Design review of a minibinder against a Pseudomonas phage neck terminator protein

A tryptophan on a helix was the landmark of this site on the target, a phage neck terminator protein from Pseudomonas. Arginines flanked it, and the site continued across loops and strands.

Target sequence: MIPTTLEALQATVVAWCGAVTGRETIVENEGGPPPAAPYLSLSIRSCTPLQRDRVEVDRQDETISTLHRVVFRLALSGGQAMSDAARLRASLWSARRWRDLWTMAGLGAVTAIHNLSALETGRIRARAEFQLTLHAVITTASRPEYFTTQRIDLYETDQGRVATVDTCGDC

Starting binder, 63 residues: SPFEEAKKEVEEGLKNFSKEEREEAIRLVEKITDDKEEALFFLQNFVFGPKELSFHILRTLAQ

Folding the sequences together gives this model.
């Protein structure tokens, strides 16, 4: 089983979107102005743990990993938004091409593409979006003292100290 | 069509699995969904992705 983080999964989706469409691909709500069209905006619509795979936590050195359903929204603005969205969605059938995506997650549902283009003052503002469901084992951060303190247990050759204070590293 | 090409690739890839593994994967997928596209995505995960992760997903969703 290959666990991942939500950030790593998102980064993989960003890379896939950019590689297929050639669009600058951003994560929505990162605080900057959007780039010039055409672009693709990615957001996480939901991230739901699937309770049937509750991870048993040992007292030490275990990370907490649970299978999640993660729903991404892919919104294409400008250019040939519907055509690019169709190409992106169709590329999901080329599983061998996107092996990195398959390494950390499994595909689930994929919605129809919604044409959200609008005619405004004689000009078309192209917009298309669809949603993609991925299943992935998501880890939480390990507790620092479990990673940094296994070697503090009395490592002096002569045990010059009775008990060593564990240090919680922020590193 | 891309769908039909993917279906052929999946059918060929399933031959690399034991009969028992192939039948279990198909059984689980059929429990999870009636949608042809979604079913094929699950089988693509199984054939082309990590087997352990793919079975874990299928068993979890089929419960």
């Amino acid at each position: 089983m290959i666990p991942t983080t939500l950030e790593a999964l998102q980064a993989t989706v960003v890379a896939w979107c950019g590689a297929v469409t050639g669009r600058e691909t951003i994560v929505e709500n990162e605080g900057g102005p959007p780039p010039a069209a055409p672009y693709l905006s990615l957001s996480i619509r939901s991230c739901t743990p699937l309770q049937r795979d509750r991870v048993e936590v040992d007292r030490q050195d275990e990370t907490i990993s649970t299978l999640h359903r993660v729903v991404f929204r892919l919104a294409l603005s400008g250019g040939q938004a519907m055509s690019d969205a169709a190409r992106l969605r169709a590329s999901l059938w080329s599983a061998r091409r996107w092996r990195d995506l398959w390494t950390m997650a499994g595909l689930g549902a994929v919605t129809a593409i919604h044409n959200l283009s609008a005619l405004e003052t004689g000009r078309i503002r192209a917009r298309a979006e669809f949603q993609l469901t991925l299943h992935a084992v998501i880890t939480t951060a390990s507790r620092p003292e479990y990673f940094t303190t296994q070697r503090i247990d009395l490592y002096e050759t002569d045990q010059g100290r009775v008990a060593t204070v564990d240090t919680c590293g922020d590193c | 069509s891309p769908f039909e090409e993917a279906k052929k690739e999946v059918e060929e890839g399933l031959k690399n699995f034991s009969k028992e593994e192939r039948e279990e994967a198909i059984r689980l997928v059929e429990k999870i969904t009636d949608d042809k596209e979604e079913a094929l995505f699950f089988l693509q995960n199984f054939v082309f992705g990590p087997k352990e992760l793919s079975f874990h997903i299928l068993r979890t969703l089929a419960q």

The structures and every effect on binding described here were computed, so they are plausible estimates and not measurements.

In the starting model, the target's Trp93 lay among binder Pro2, Phe3 and Ala6 from helix 1 and Glu37, Leu40, Phe41 and Gln44 from helix 3. Helix 3 also ran along the target strand from Gly106 to Val110, while helix 4 covered target Leu50, Leu67, Ala105 and His135. Each step edited the current lead, the best design up to that point, and was compared with it.

Step 1, Ala25Val + Phe42Tyr, ranked higher and became the current lead. Binder position 25, in helix 2, had no steady contact with the target before or after. In helix 3, the tyrosine kept the phenylalanine's contact with target His135 and also reached Gly108. The binder shifted, and its Gln44 met target Trp98. A ring with a polar tip may suit the edge of the strand, but neither edit was tested alone.

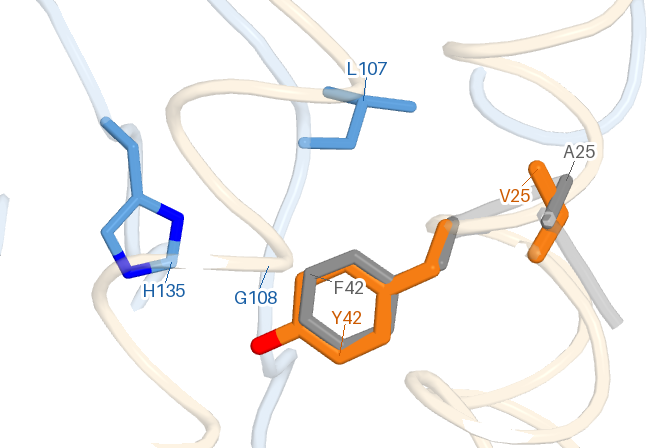
Ala25Val + Phe42Tyr with target Leu107, Gly108 and His135, showing old side chains in gray, new ones in orange and target residues in blue. Dashes in these pictures mark polar contacts in a single prediction; the text goes by what most predictions agree on, which may be fewer bonds.

Step 2 tried Ala6Leu, which ranked lower and was dropped. Both side chains touched target Trp93 from helix 1, but binder Glu38 lost target Ala109 and binder Leu61 lost target His135. The extra bulk found no new partner and may have nudged the binder out of place.

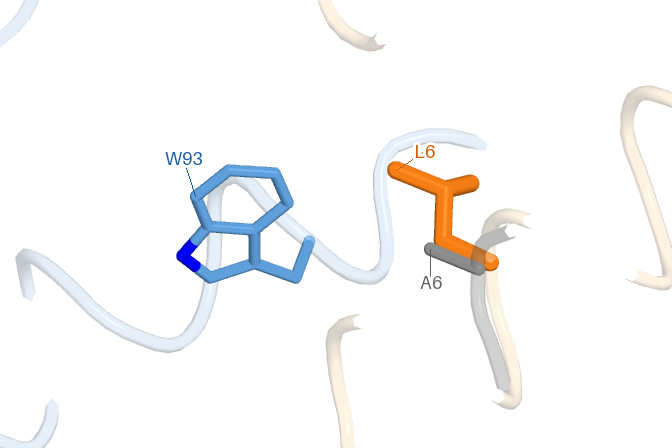
Ala6Leu beside target Trp93.

With Phe41Leu in step 3, predicted affinity was higher, and the edit was kept. This helix 3 position still lay against target Leu92, Trp93 and Leu107, though no longer Val110. Binder Gln44 exchanged its contact with target Trp98 for one with Ala95 and a hydrogen bond to the Leu92 backbone. Binder Phe48 reached target Arg96, while binder Leu53 lost target Met104. The smaller hydrophobic side chain probably let helix 3 settle better against the target.

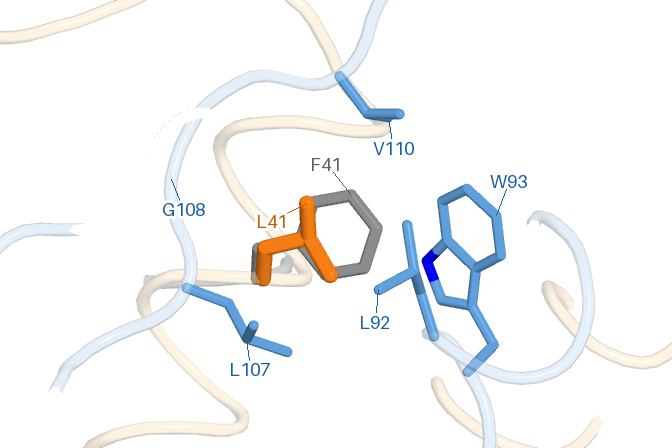
Phe41Leu among target Leu92, Trp93, Leu107 and Val110.

The calculation disfavored Asn45Tyr in step 4. The asparagine, in helix 3, had hydrogen bonded to the backbone of target Leu107. Tyrosine bonded instead to the backbone of target Trp102 and Ala105, and binder Leu53 lost its contact with that alanine. A short amide seemed to fit the strand better than a long ring, even one that found new partners.

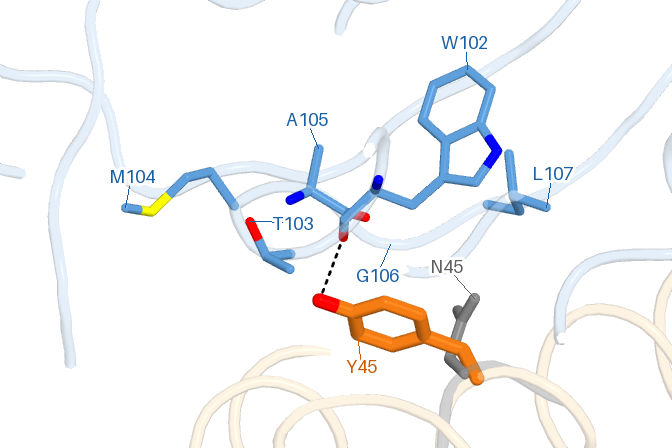
Asn45Tyr with the target segment from Trp102 to Leu107.

Step 5, Phe48Tyr + Thr60Glu, ranked lower. In helix 3, position 48 stayed on target Ala95 but traded Arg96 for Trp102. In helix 4, position 60 stayed on target Leu67 but traded Leu50 for Gln51. A charge beside these leucines may have been costly, although the tyrosine could equally have been responsible.

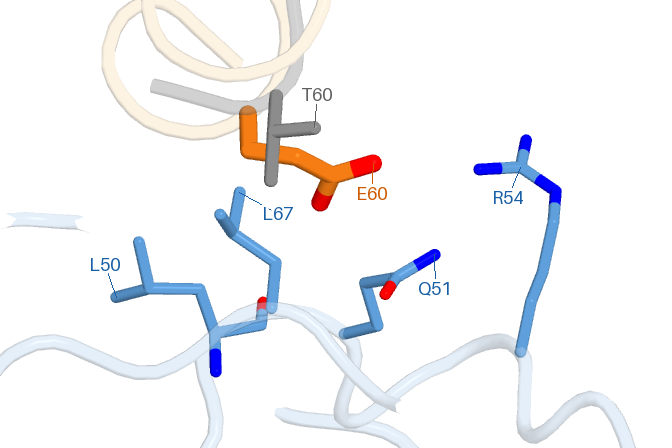
Thr60Glu with target Leu50, Gln51, Arg54 and Leu67.

Phe17Lys + Glu38Gln, in step 6, was favored by the calculation, and both edits were carried forward. Binder position 17, in a loop, made no lasting target contact in either form. In helix 3, Glu38 had rested against target Ala109, whereas glutamine hydrogen bonded to the Gly108 backbone. Binder Leu41 gained target Ala109, binder Gln44 bonded to the target's Ala95 backbone, and binder Leu53 regained target Met104, though binder Asn45 lost its packing against target Leu107. An amide can donate a hydrogen bond where a carboxylate cannot, which may explain the gain, but the lysine's share remained unknown.

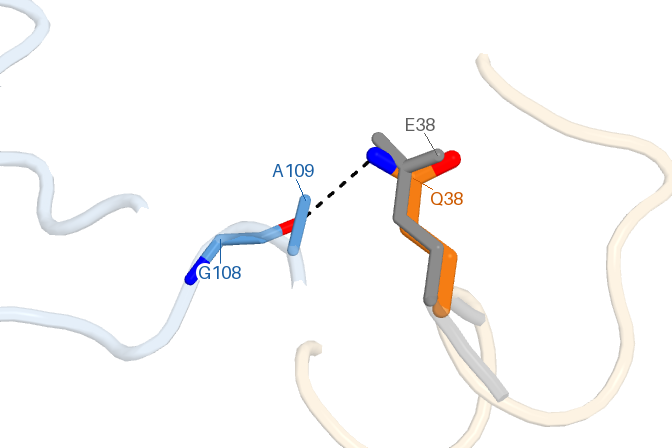
Glu38Gln beside target Gly108 and Ala109.

Step 7 introduced Glu9Gln + Glu37Lys, and predicted affinity was lower. Binder Glu9, in helix 1, had formed a salt bridge with target Arg96, as had binder Glu37 with target Arg89. Glutamine made no steady contact, and lysine, while still touching target Trp93, put a positive charge near Arg89. The loss of complementary charge was the likely cause.

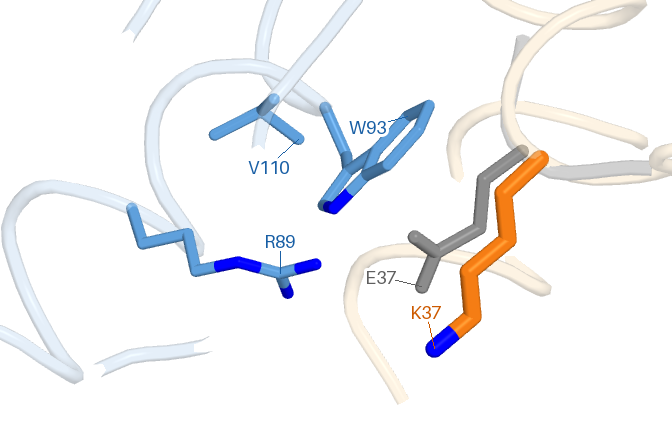
Glu37Lys with target Arg89, Trp93 and Val110.

Glu37Trp + Phe48Trp left the ranking about unchanged in step 8, so the current lead stayed. Binder Trp37 gave up the salt bridge to target Arg89 but stayed against Trp93 and hydrogen bonded to it through its own backbone. Binder Trp48 added target Arg99 to the existing Ala95 and Arg96 contacts. Meanwhile, binder Pro2, Phe3 and Ala6 all came away from target Trp93, so gains and losses may have cancelled.

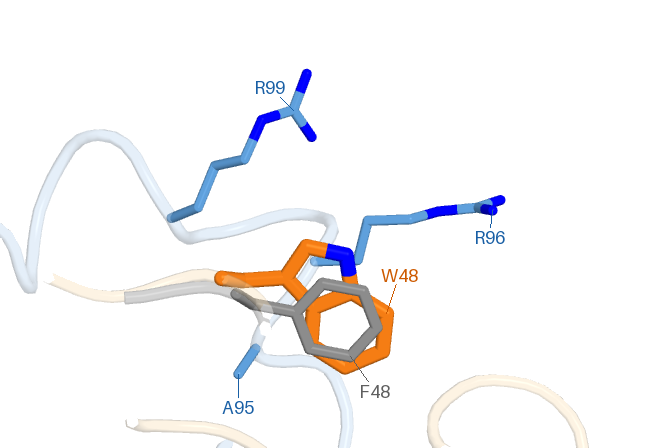
Phe48Trp with target Ala95, Arg96 and Arg99.

In step 9, Ala6Val + Leu53Ala ranked far lower. Valine still touched target Trp93, but binder Pro2 no longer did. In helix 4, Leu53 had covered target Met104 and Ala105, whereas alanine touched only Met1. Binder Gln44 also lost target Ala95, and new contacts with target Trp102 did not compensate. Uncovering the hydrophobic loop was a plausible cost, perhaps alongside crowding at position 6.

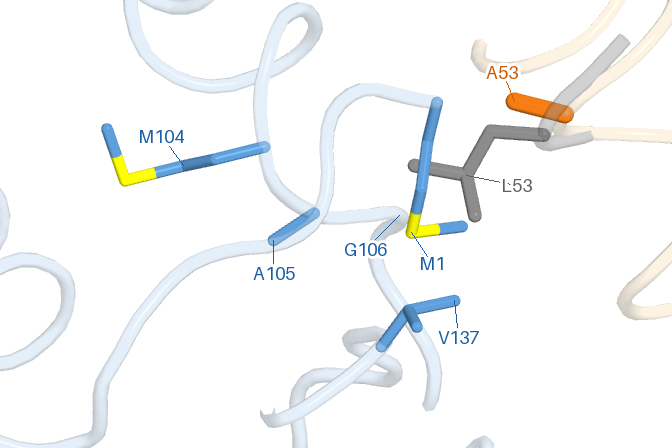
Leu53Ala with target Met1, Met104, Ala105 and Val137.

Step 10, Glu37Gln + Leu41Arg, was disfavored. Glutamine kept target Trp93 but lost the salt bridge to Arg89. The new arginine lay against target Trp93 and Leu107, as leucine had, and reached Val110 in place of Ala109. It brought positive charge into a largely hydrophobic spot near target Arg89 just as the countercharge was removed, probably a poor combination.

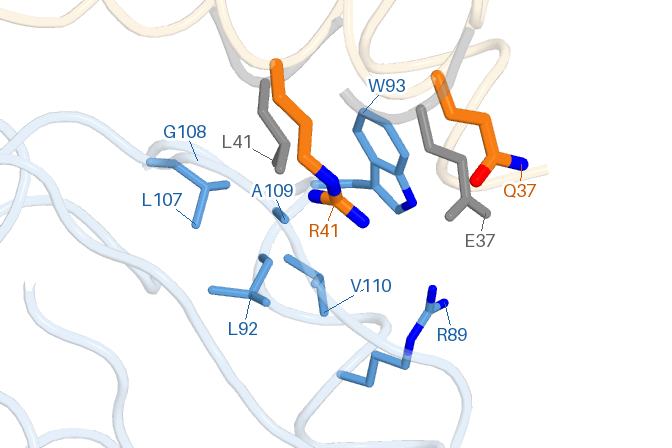
Glu37Gln + Leu41Arg with target Arg89, Trp93, Leu107 and Val110.

For His56Gln + Thr60Ile in step 11, predicted affinity was lower. In helix 4, His56 had touched target Met1 and hydrogen bonded to Gln51, while glutamine only grazed that area. Isoleucine preserved the threonine's contacts with target Leu50 and Leu67. The contacts pointed more toward the loss of histidine, without clearing the isoleucine.

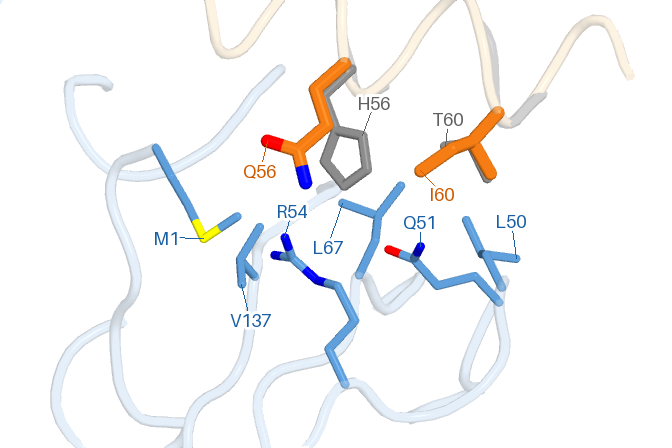
His56Gln + Thr60Ile with target Met1, Leu50, Gln51 and Leu67.

Step 12 combined Ala6Leu + Tyr42Glu and ranked far lower. Glutamate lost the tyrosine's contact with target His135 and scarcely reached Leu107 and Gly108. Binder Leu6 still met target Trp93, but binder Pro2 and Leu40 left it, and the salt bridge to target Arg89 broke. Ala6Leu alone had cost less on an earlier lead, suggesting that removing the ring added to the damage.

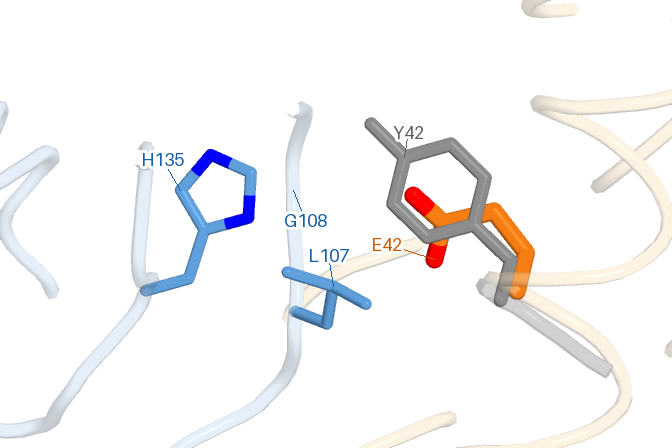
Tyr42Glu with target Leu107, Gly108 and His135.

Pro2Leu + Ile57Leu was strongly disfavored in step 13. At the start of helix 1, position 2 moved from target Trp93 to Ala90. In helix 4, leucine touched target Leu67 and His135 just as isoleucine had. Binder Tyr42 lost target His135, and binder Gln44 lost target Ala95. Either the proline's fit or the isoleucine's branching may have helped position the binder.

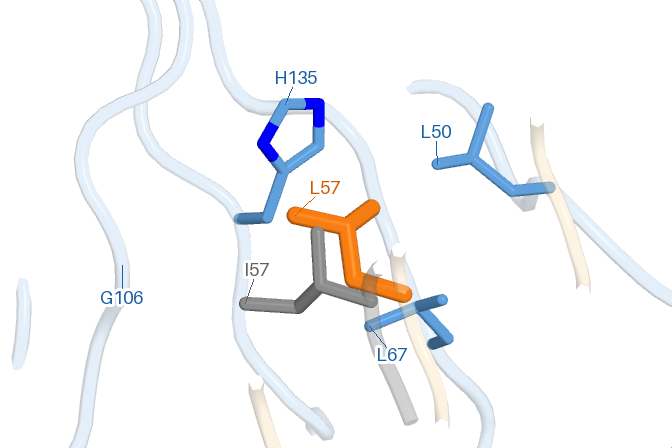
Ile57Leu with target Leu50, Leu67, Gly106 and His135.

Step 14, Leu41Tyr, ranked lower. Tyrosine kept target Trp93 and Leu107 and exchanged Ala109 for Val110, which the original phenylalanine had also touched. Binder Gln44 lost its bond to the target's Ala95 backbone, and contacts with target His135 and Met104 loosened. Together with step 3, this suggested that an aromatic ring was too bulky here.

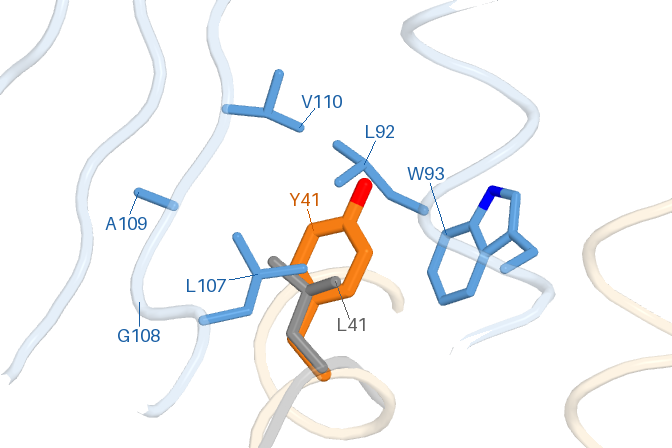
Leu41Tyr among target Trp93, Leu107, Ala109 and Val110.

Predicted affinity was much lower with Glu37Ile + Gln44Lys in step 15. Isoleucine retained target Trp93 but could not pair with Arg89. Binder Gln44 had hydrogen bonded to the backbone of target Leu92 and Ala95; lysine kept the Leu92 bond and Trp93 contact but lost Ala95 entirely. These polar losses on either side of the tryptophan may have added up.

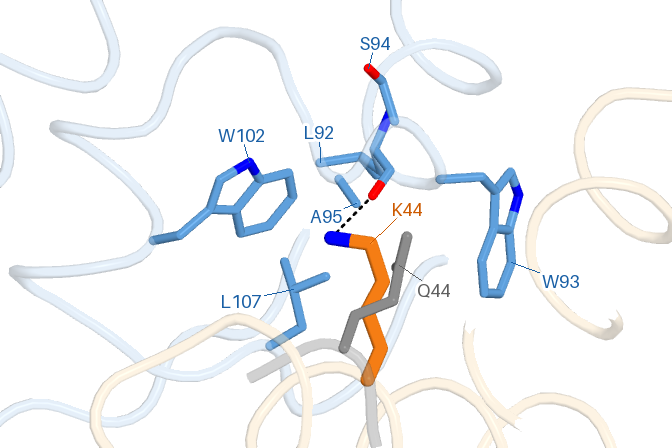
Gln44Lys with target Leu92, Trp93, Ala95 and Trp102.

Step 16, Glu37Asp + Gln44Asn, ranked far lower. Each edit preserved the functional group while shortening the side chain by one carbon. Aspartate lost the salt bridge to target Arg89 and only brushed Trp93, and asparagine lost the bonds to the target backbone. Reach appeared to matter as well as chemistry at one or both positions.

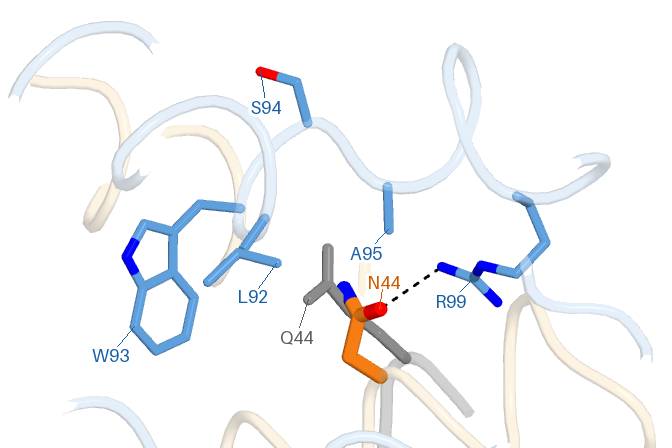
Gln44Asn with target Leu92, Trp93, Ser94 and Ala95.

The calculation disfavored Phe3Glu + Gln44Thr in step 17. In helix 1, phenylalanine had leaned on target Trp93, which glutamate hardly reached. Threonine touched target Trp102 but made none of the glutamine's backbone hydrogen bonds, probably because it was too short. Either loss could have accounted for the result.

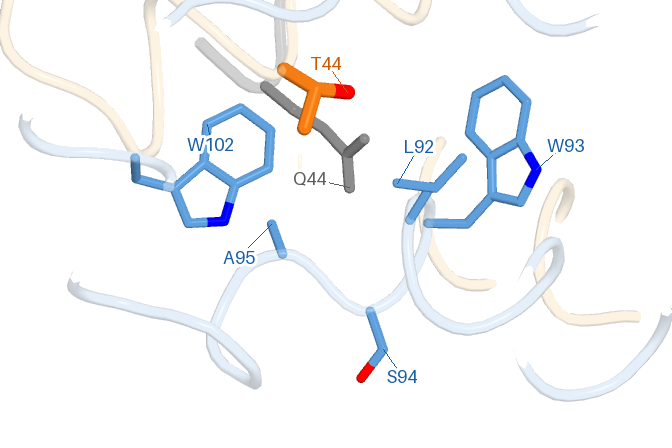
Gln44Thr with target Leu92, Trp93, Ala95 and Trp102.

In step 18, Leu53Val + Thr60Ile gave much lower predicted affinity. Valine, like alanine earlier, left target Met104 and Ala105 for Met1. Isoleucine kept target Leu50 but exchanged Leu67 for Gln51, and binder Tyr42 and Gln44 lost target His135 and Ala95, respectively. Both shorter residues at position 53 thus accompanied large drops, suggesting that leucine's length mattered, though neither was tested alone.

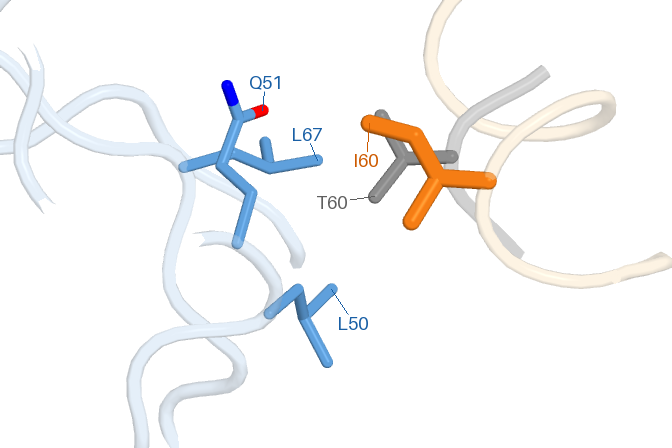
Thr60Ile with target Leu50, Gln51 and Leu67.

The best design was the lead from step 6, carrying Phe17Lys + Ala25Val + Glu38Gln + Phe41Leu + Phe42Tyr. It ranked far higher than the start, and its interface was predicted with confidence.

Final binder: SPFEEAKKEVEEGLKNKSKEEREEVIRLVEKITDDKEQALLYLQNFVFGPKELSFHILRTLAQ

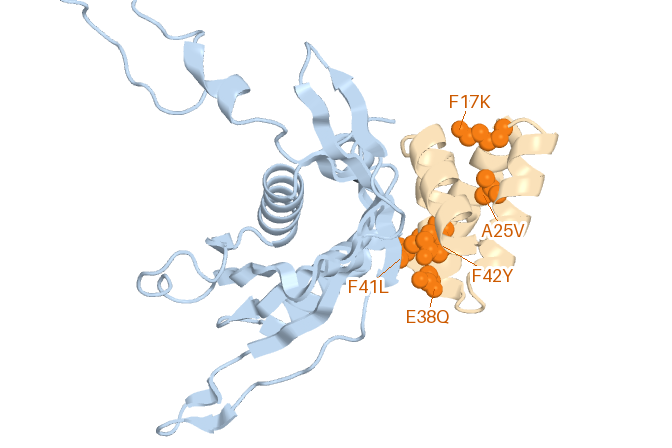
The final complex, with the target in pale blue, the binder in pale orange and side chains that differ from the start as orange spheres.

Overall, the predictions favored enclosing target Trp93 with binder Pro2, Phe3, a small Ala6, Leu40 and Leu41. Single edits gave the firmest evidence: leucine over phenylalanine or tyrosine at 41, alanine over leucine at 6, and asparagine over tyrosine at 45. Around this core, the favored design used amides to reach the target backbone, with binder Gln38 bonding to Gly108, Gln44 to Leu92 and Ala95, and Asn45 to Leu107. Binder Glu9 and Glu37 paired with target Arg96 and Arg89, although tryptophan at 37 was tolerated alongside tryptophan at 48.

Farther out, where the evidence came from paired edits, the predictions favored an aromatic ring at binder position 42 against target His135 and a leucine at 53 over target Met104 and Ala105. They also supported keeping binder Phe48, His56, Ile57 and Thr60. They argued against extra bulk at 6 and 41, positive charge near target Arg89, glutamate at 3, 42 or 60, and shorter side chains at 37, 44 and 53.